# A nanobody against an archaeal Mrr domain

One tyrosine, the only aromatic residue at the site, sits on a helix about a turn away from a pair of arginines. It belongs to our target, a type IV restriction endonuclease Mrr domain-containing protein from unclassified Candidatus Bathyarchaeota, of which this sequence may be just one domain. Every structure and binding outcome here is computed, and none comes from an experiment.

The target: MVQQIKIVINSTLSRIRGNLVKLKRFKVQRLKTPLIDLAIKYFKRKGYKVERDVVLQGSSGLRYKFDLKLKKDNDERLVLVKDWKRTVGVNVAIKLDVSAADVGIYNPIIVSEKFGEHIISYAKRRGITLITRSEILRKLR

The starting nanobody: DVQLVESGGGLVQPGGSLRLSCAASESNVSRSNWAWYRQGPGEQRELVAVIFSDGTIYYADSVKGRFTISRDNAKNMVYLLMSNLRPEDTAVYYCNRVAGRPWGQGTQVTVSS

Here is the predicted structure of the unmutated complex.
Amino acid sequence: MVQQIKIVINSTLSRIRGNLVKLKRFKVQRLKTPLIDLAIKYFKRKGYKVERDVVLQGSSGLRYKFDLKLKKDNDERLVLVKDWKRTVGVNVAIKLDVSAADVGIYNPIIVSEKFGEHIISYAKRRGITLITRSEILRKLR
Amino acid sequence: DVQLVESGGGLVQPGGSLRLSCAASESNVSRSNWAWYRQGPGEQRELVAVIFSDGTIYYADSVKGRFTISRDNAKNMVYLLMSNLRPEDTAVYYCNRVAGRPWGQGTQVTVSS
């Protein structure tokens, strides 16, 4: 009776320890995954066809590079992915706003780790979508 | 229906300064978003700076801290103050509304010793 209880307890503890190691590896791998790969997976799950490293010409004649172009039915979106540890400032959104308007594809998206308060305010006013790595990870569960 | 006249370019030594001016035929530059662009030899035209109607300002990373965009609503002018000029700033400089057409003739800036 005592020997059978010890065997069951040890088996349970072994399973718990294995699950904790698996969770730790999952967390580490998610933190190291390139943000662009997470963004592509996220947008594909939302039903978008995703094209990488797109160069488009604006009405001004200028050419602009975008990290992703999204297509779903009649919806097209342009995406910049800033895989930075530092906070993304408003200058990134302003440049994207000008570029997207020149190309004629509106409501662009920025994906990054963290956004400053000035870019958040600007993006809300200008119809720019800001998405964090944390938001993507939550939605991909 | 907007006519654009860029001026203030010239030959300048590295480290020097120039002030570019943009005269627009429209009566109120404050109602539009205005930008400076440049085109170097063999290069495509690139965005340099923007001043939005709400006063928000953008600078390209290559010029940030050295160039200042401004406007004078009373004179209906847009300006680009260029400081600490470098040889790579050599280009024809253009002003326009964001996404606007047609283009003016531009003003040549040459940075050379």

Numbering runs sequentially along each chain, without an antibody scheme. The tyrosine is the target's Y122, beside R125 and R126. Another helix presents I94, K95, V98, A101 and D102, a loop carries S59 and S60, and a strand supplies L62. Each step mutates the template, meaning the best nanobody so far, and is compared with it.

## CDR2 and CDR3 against the helices

What happens if CDR2 takes F52R+T56L+Y58S+Y59F? The set is predicted to weaken binding greatly. In the template, F52, T56 and Y58 all rest against the target's I94, and the backbone of Y59 hydrogen-bonds to the target's N91. Losing aromatic cover may matter, but the variant has no reliable placement, and no single mutation can be blamed.

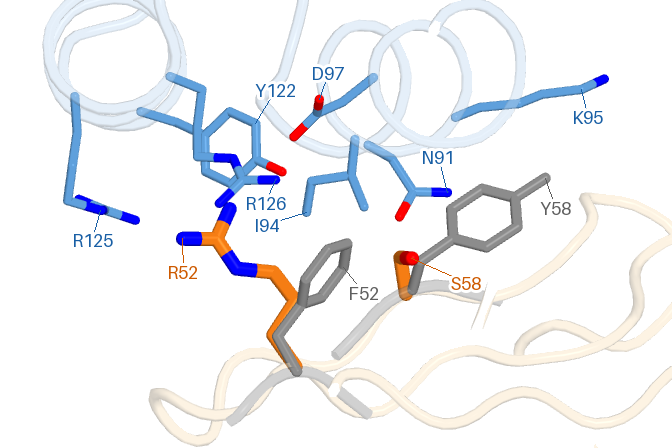
F52R and Y58S on the earlier pose near the target's I94, K95 and Y122, with old side chains gray, new ones orange and target residues blue. Dashes in these pictures mark polar contacts in a single prediction; the text counts only contacts that most of the models share.

How does A99L fare in CDR3? Predicted binding weakens sharply. The alanine's methyl group lies against the target's D102, while the leucine variant finds no dependable pose. The space may be too tight for a branched side chain.

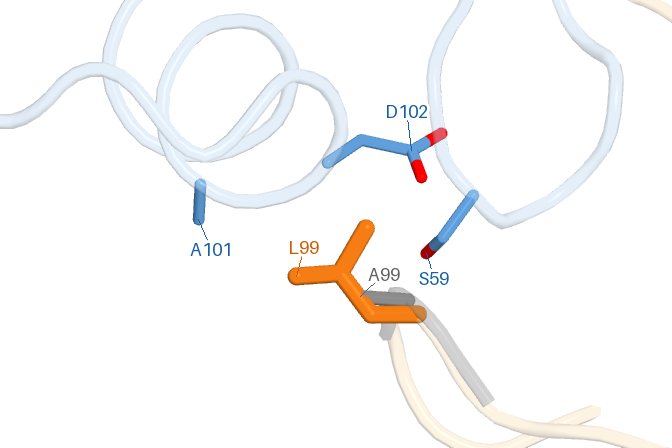
A99L on the earlier pose, beside the target's S59, A101 and D102.

And a polar residue there, A99N? This too is predicted to weaken binding by a wide margin. An amide could in principle hydrogen-bond to the target's D102, but no convincing complex emerges, which suggests that polarity cannot make up for extra size.

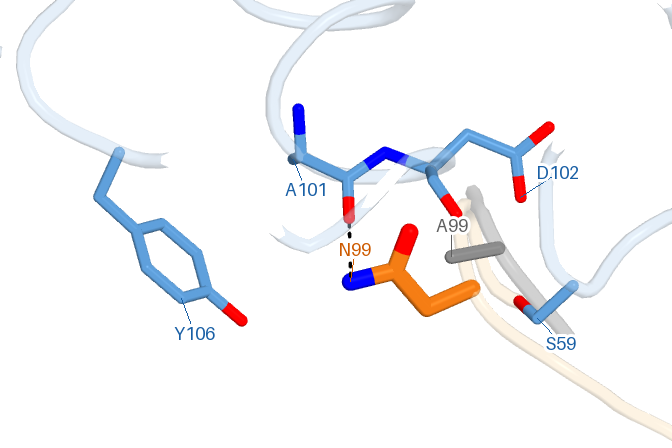
A99N with the target's S59, A101, D102 and Y106.

What about a charge, with A99E? Binding is expected to be much weaker, and the pose becomes uncertain. Glutamate would bring one carboxylate close to another, the target's D102, so repulsion may add to crowding.

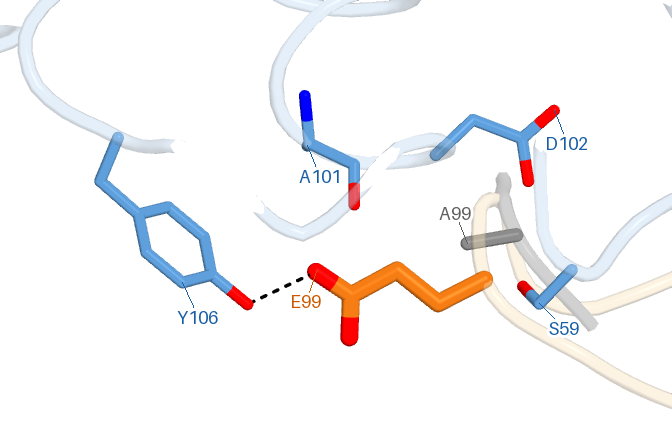
A99E near the target's S59, A101 and D102.

Back in CDR2, what does F52T do alone? It is predicted to weaken binding severely. Phenylalanine covers the target's I94 and V98, and threonine is probably too short and polar to replace it, though the variant cannot be placed well enough to check.

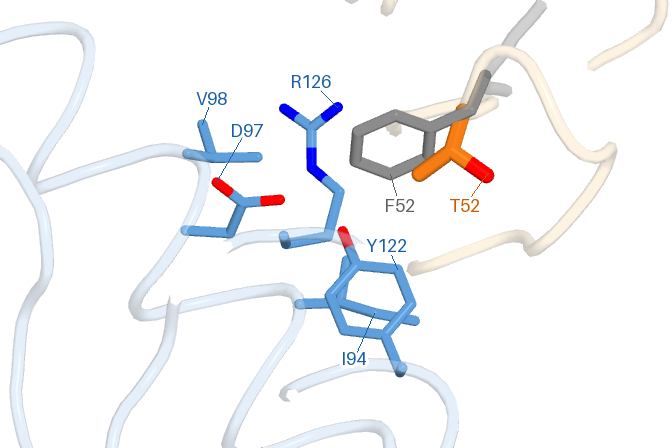
F52T among the target's I94, V98 and Y122.

Where does Y58K take us? Toward far weaker predicted binding, with no trustworthy pose. The binder's tyrosine lies across the target's N91, I94 and K95. Lysine gives up that flat surface and may also be repelled by K95.

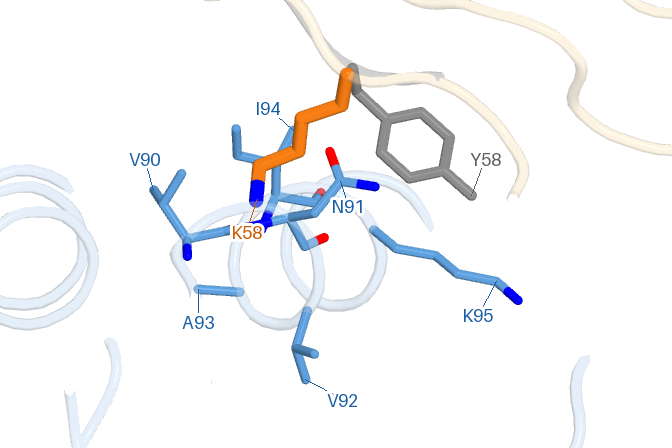
Y58K on the earlier pose, by the target's N91, I94 and K95.

Suppose both loops change, with V50F+F52Q+Y59E+A99Q? Together these are predicted to weaken binding drastically. A ring replaces V50, which only grazes the target's V98, while position 52 turns polar, 59 turns acidic and 99 grows. With the complex left in doubt, their effects cannot be separated.

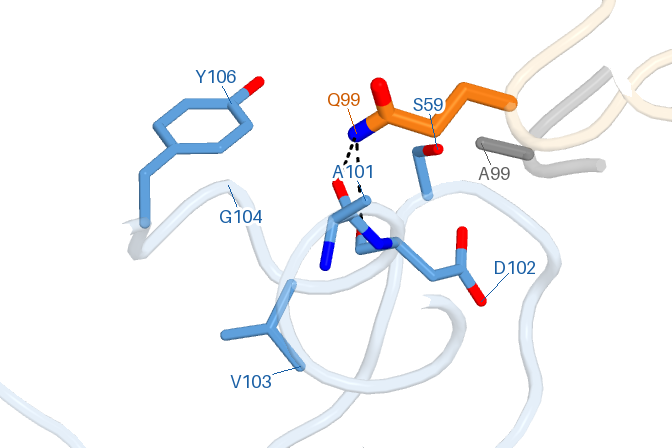
A99Q beside the target's S59, A101 and D102.

## CDR2 near the tyrosine and arginines

What follows from D54Y? Predicted binding stays about the same. The aspartate forms a salt bridge with the target's R125, whereas tyrosine hydrogen-bonds to Y122 and R126 and leans on R126. The new contacts apparently repay the lost charge pair and no more, so the template keeps D54.

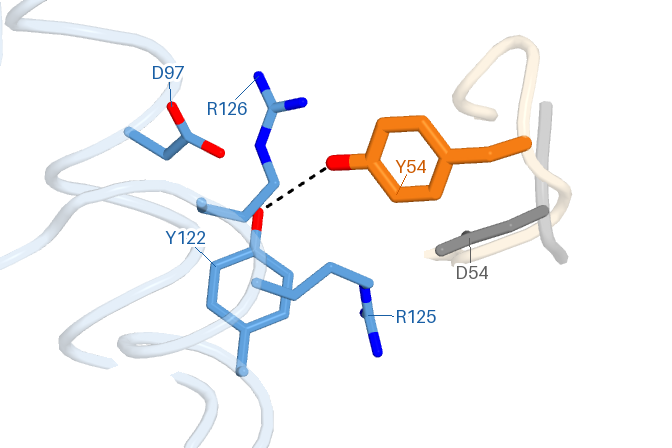
D54Y with the target's Y122, R125 and R126.

How is Y58N received? It is predicted to weaken binding markedly, and no credible pose remains. Asparagine has no charge to repel the target's K95, so the likelier problem, shared with lysine, is losing the ring that spans I94 and K95.

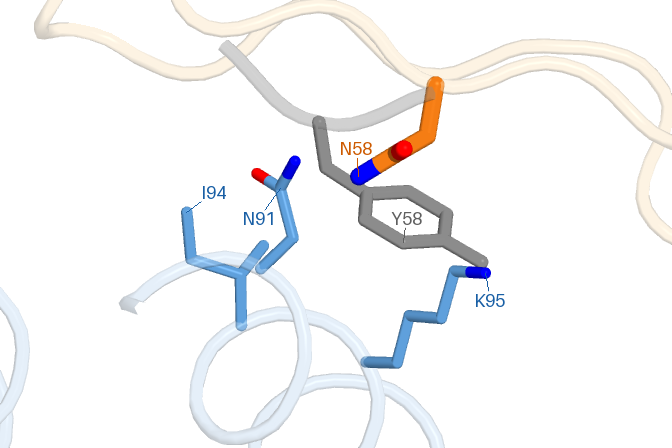
Y58N facing the target's N91, I94 and K95.

What of F52K+D54E+Y59F+A99Q? The prediction is for much weaker binding. Position 54 stays acidic, but a charge replaces the ring over the target's I94 and V98, Y59 loses its hydroxyl, and position 99 grows again. The placement is too uncertain to show which matters most.

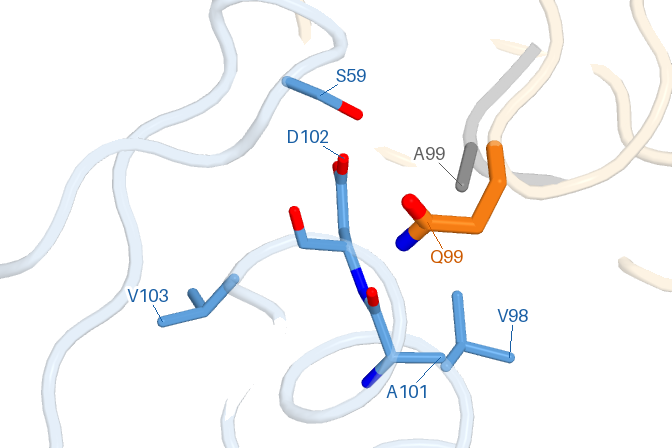
A99Q on the earlier pose, near the target's S59, V98 and D102.

Does T56N make a difference? It is predicted to weaken binding heavily, leaving the pose unresolved. Threonine touches the target's I94, and asparagine may lose that nonpolar contact without offering anything in exchange.

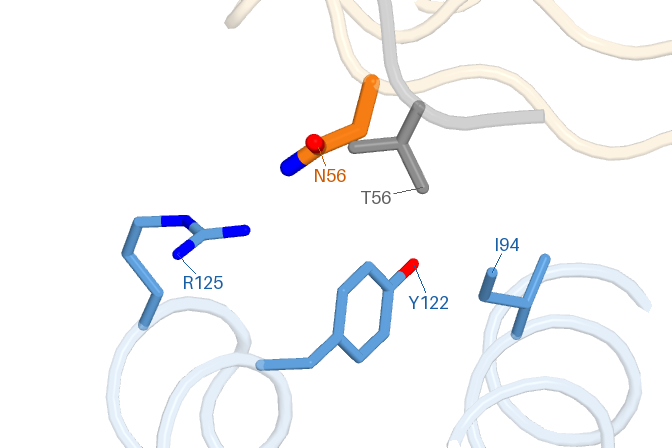
T56N near the target's I94, Y122 and R125.

And leucine in place of the ring, F52L? This is predicted to strengthen binding, and L52 enters the template. Where phenylalanine pressed on the target's I94 and V98, leucine only brushes V98 and Y122. The contacts do not explain the gain, but given the threonine result, a fairly large yet less rigid hydrophobic group may fit best.

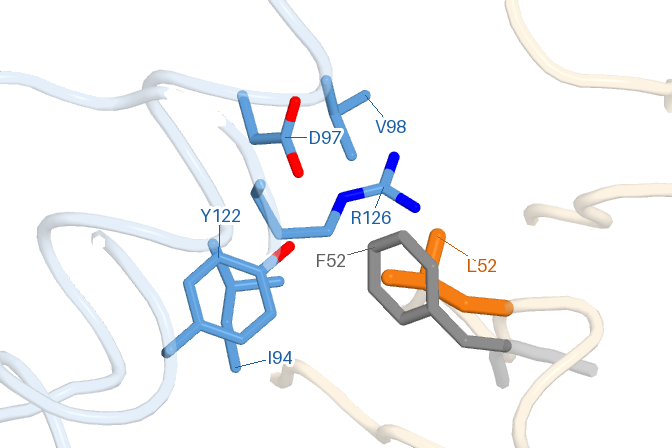
F52L amid the target's I94, V98 and Y122.

## CDR3 and the rim of the site

What does one more carbon do, in the binder's V98I? It is predicted to weaken binding. Both side chains meet the target's V98, and the binder's W103 gains contact with S60. However, A99 leaves the target's D102, and the binder loses hydrogen bonds from Y59 to N91 and from R101 to the S59 backbone. The added bulk seems to unsettle its neighbours, and valine stays.

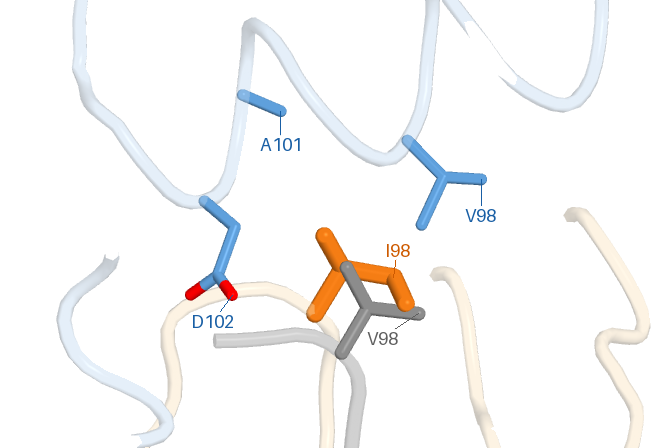
The binder's V98I against the target's V98, A101 and D102.

How does T56E play out? Predicted binding strengthens, and E56 joins L52 in the template. The position trades its contact with the target's I94 for a hydrogen bond to H118, packing on Y122 and a salt bridge with R125. Glutamate plausibly has the reach and charge that asparagine lacked.

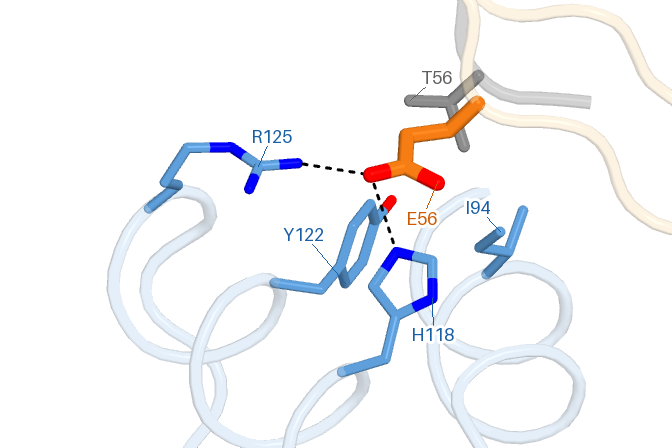
T56E with the target's I94, H118, Y122 and R125.

What if CDR3 takes R101G? That is predicted to weaken binding, so the arginine remains. It hydrogen-bonds to the backbone of the target's S59 and S60 and lies against S60. Glycine makes no lasting contact, and the backbone bond from the binder's A99 to S59 also disappears, suggesting that R101 steadies CDR3 against this loop.

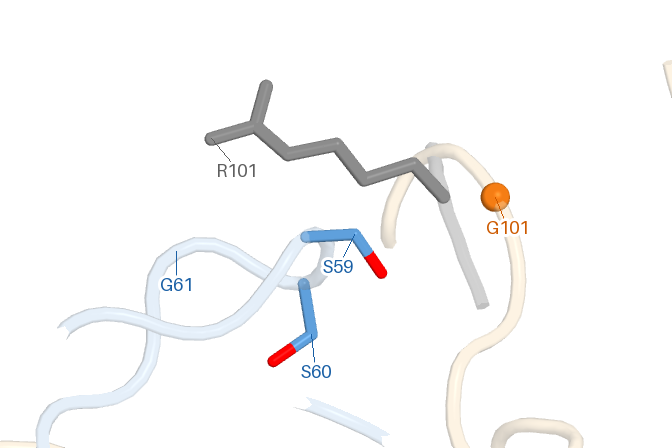
R101G beside the target's S59, S60 and G61.

What comes of N33D+E56T+V98I+A99G, across all three CDRs? The combination is predicted to strengthen binding and becomes the template. In CDR1, where N33 had no stable partner, D33 forms a salt bridge with the target's R126. The restored T56 gives up H118 and R125 and rests on I94 and Y122. The binder's I98 now spans the target's V98, A101 and D102, while G99 makes only light contact.

The pose shifts, bringing the binder's L52 onto R126, Y37 onto S60 and the G100 backbone to S59, while hydrogen bonds from Y59 to N91 and W103 to S60 are lost. Glycine may make room for the isoleucine that was unfavorable alone, but no mutation can take individual credit.

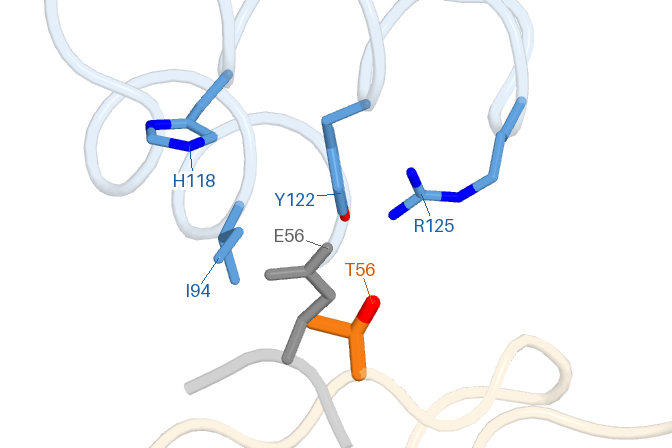
E56T near the target's I94, H118, Y122 and R125.

## The edge of CDR2

What does swapping acid for amide do, in D54N? It is predicted to weaken binding greatly. The salt bridge with the target's R125 goes, and asparagine finds no steady partner. The binder shifts so that D33 picks up R125, but V50 leaves the target's V98, R45 leaves L62 and Y37 leaves S60. Position 54 seems to need a firm hold on this helix, which tyrosine supplied differently in an earlier template.

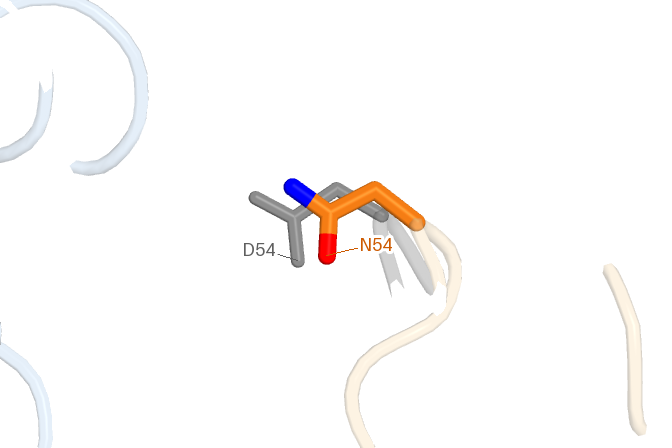
D54N, with the previous binder laid onto the new pose.

And a ring at the neighbouring contact, T56Y? Much weaker binding is predicted, and T56 stays. Threonine lies against the target's I94 and Y122, whereas tyrosine settles on V90 and H118. The binder moves, with L52 losing the target's R126 and V50 losing its V98, so the ring may be too bulky for the original spot.

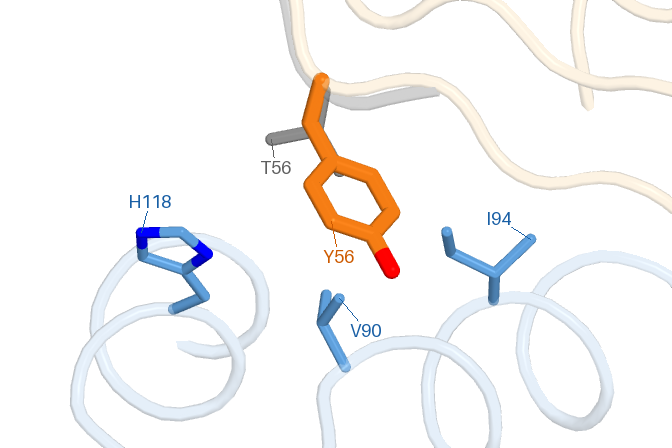
T56Y near the target's V90, I94 and H118, with the previous binder laid onto the new pose.

## The whole interface

The best design carries N33D+F52L+V98I+A99G. It is predicted to bind far more strongly than the starting nanobody, with a confidently modelled interface.

Its sequence: DVQLVESGGGLVQPGGSLRLSCAASESNVSRSDWAWYRQGPGEQRELVAVILSDGTIYYADSVKGRFTISRDNAKNMVYLLMSNLRPEDTAVYYCNRIGGRPWGQGTQVTVSS

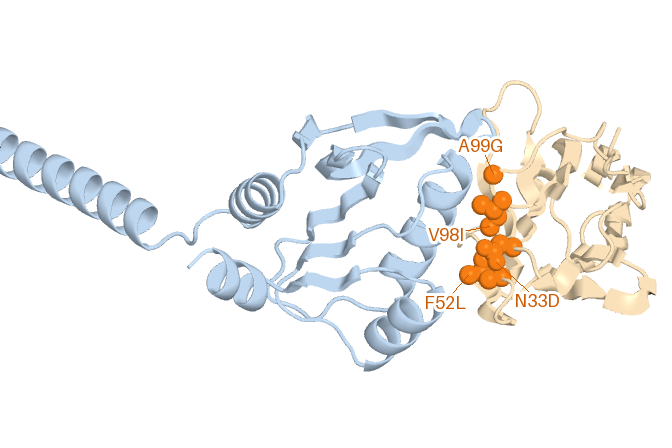
The final complex, with the target pale blue, the binder pale orange and side chains that differ from the start as orange spheres.

So what does this target want? The predictions favor acids facing its arginines, with the binder's D54 at R125 and, as part of a combined change, D33 at R126. They favor nonpolar cover along its helices: leucine at binder position 52, tyrosine at 58 over I94 and K95, and V50 against the target's V98. Position 56 suits a threonine that packs or a glutamate that reaches R125. In CDR3, they favor a very small residue at 99, isoleucine at 98 only in the combination that includes G99, and arginine at 101. That arginine and W103 hold the target's serine loop, while framework Y37 and R45 cover its L62.

The predictions argue against threonine at binder position 52, asparagine at 54 or 56, tyrosine at 56, losing the ring at 58, anything larger than alanine at 99, and glycine at 101.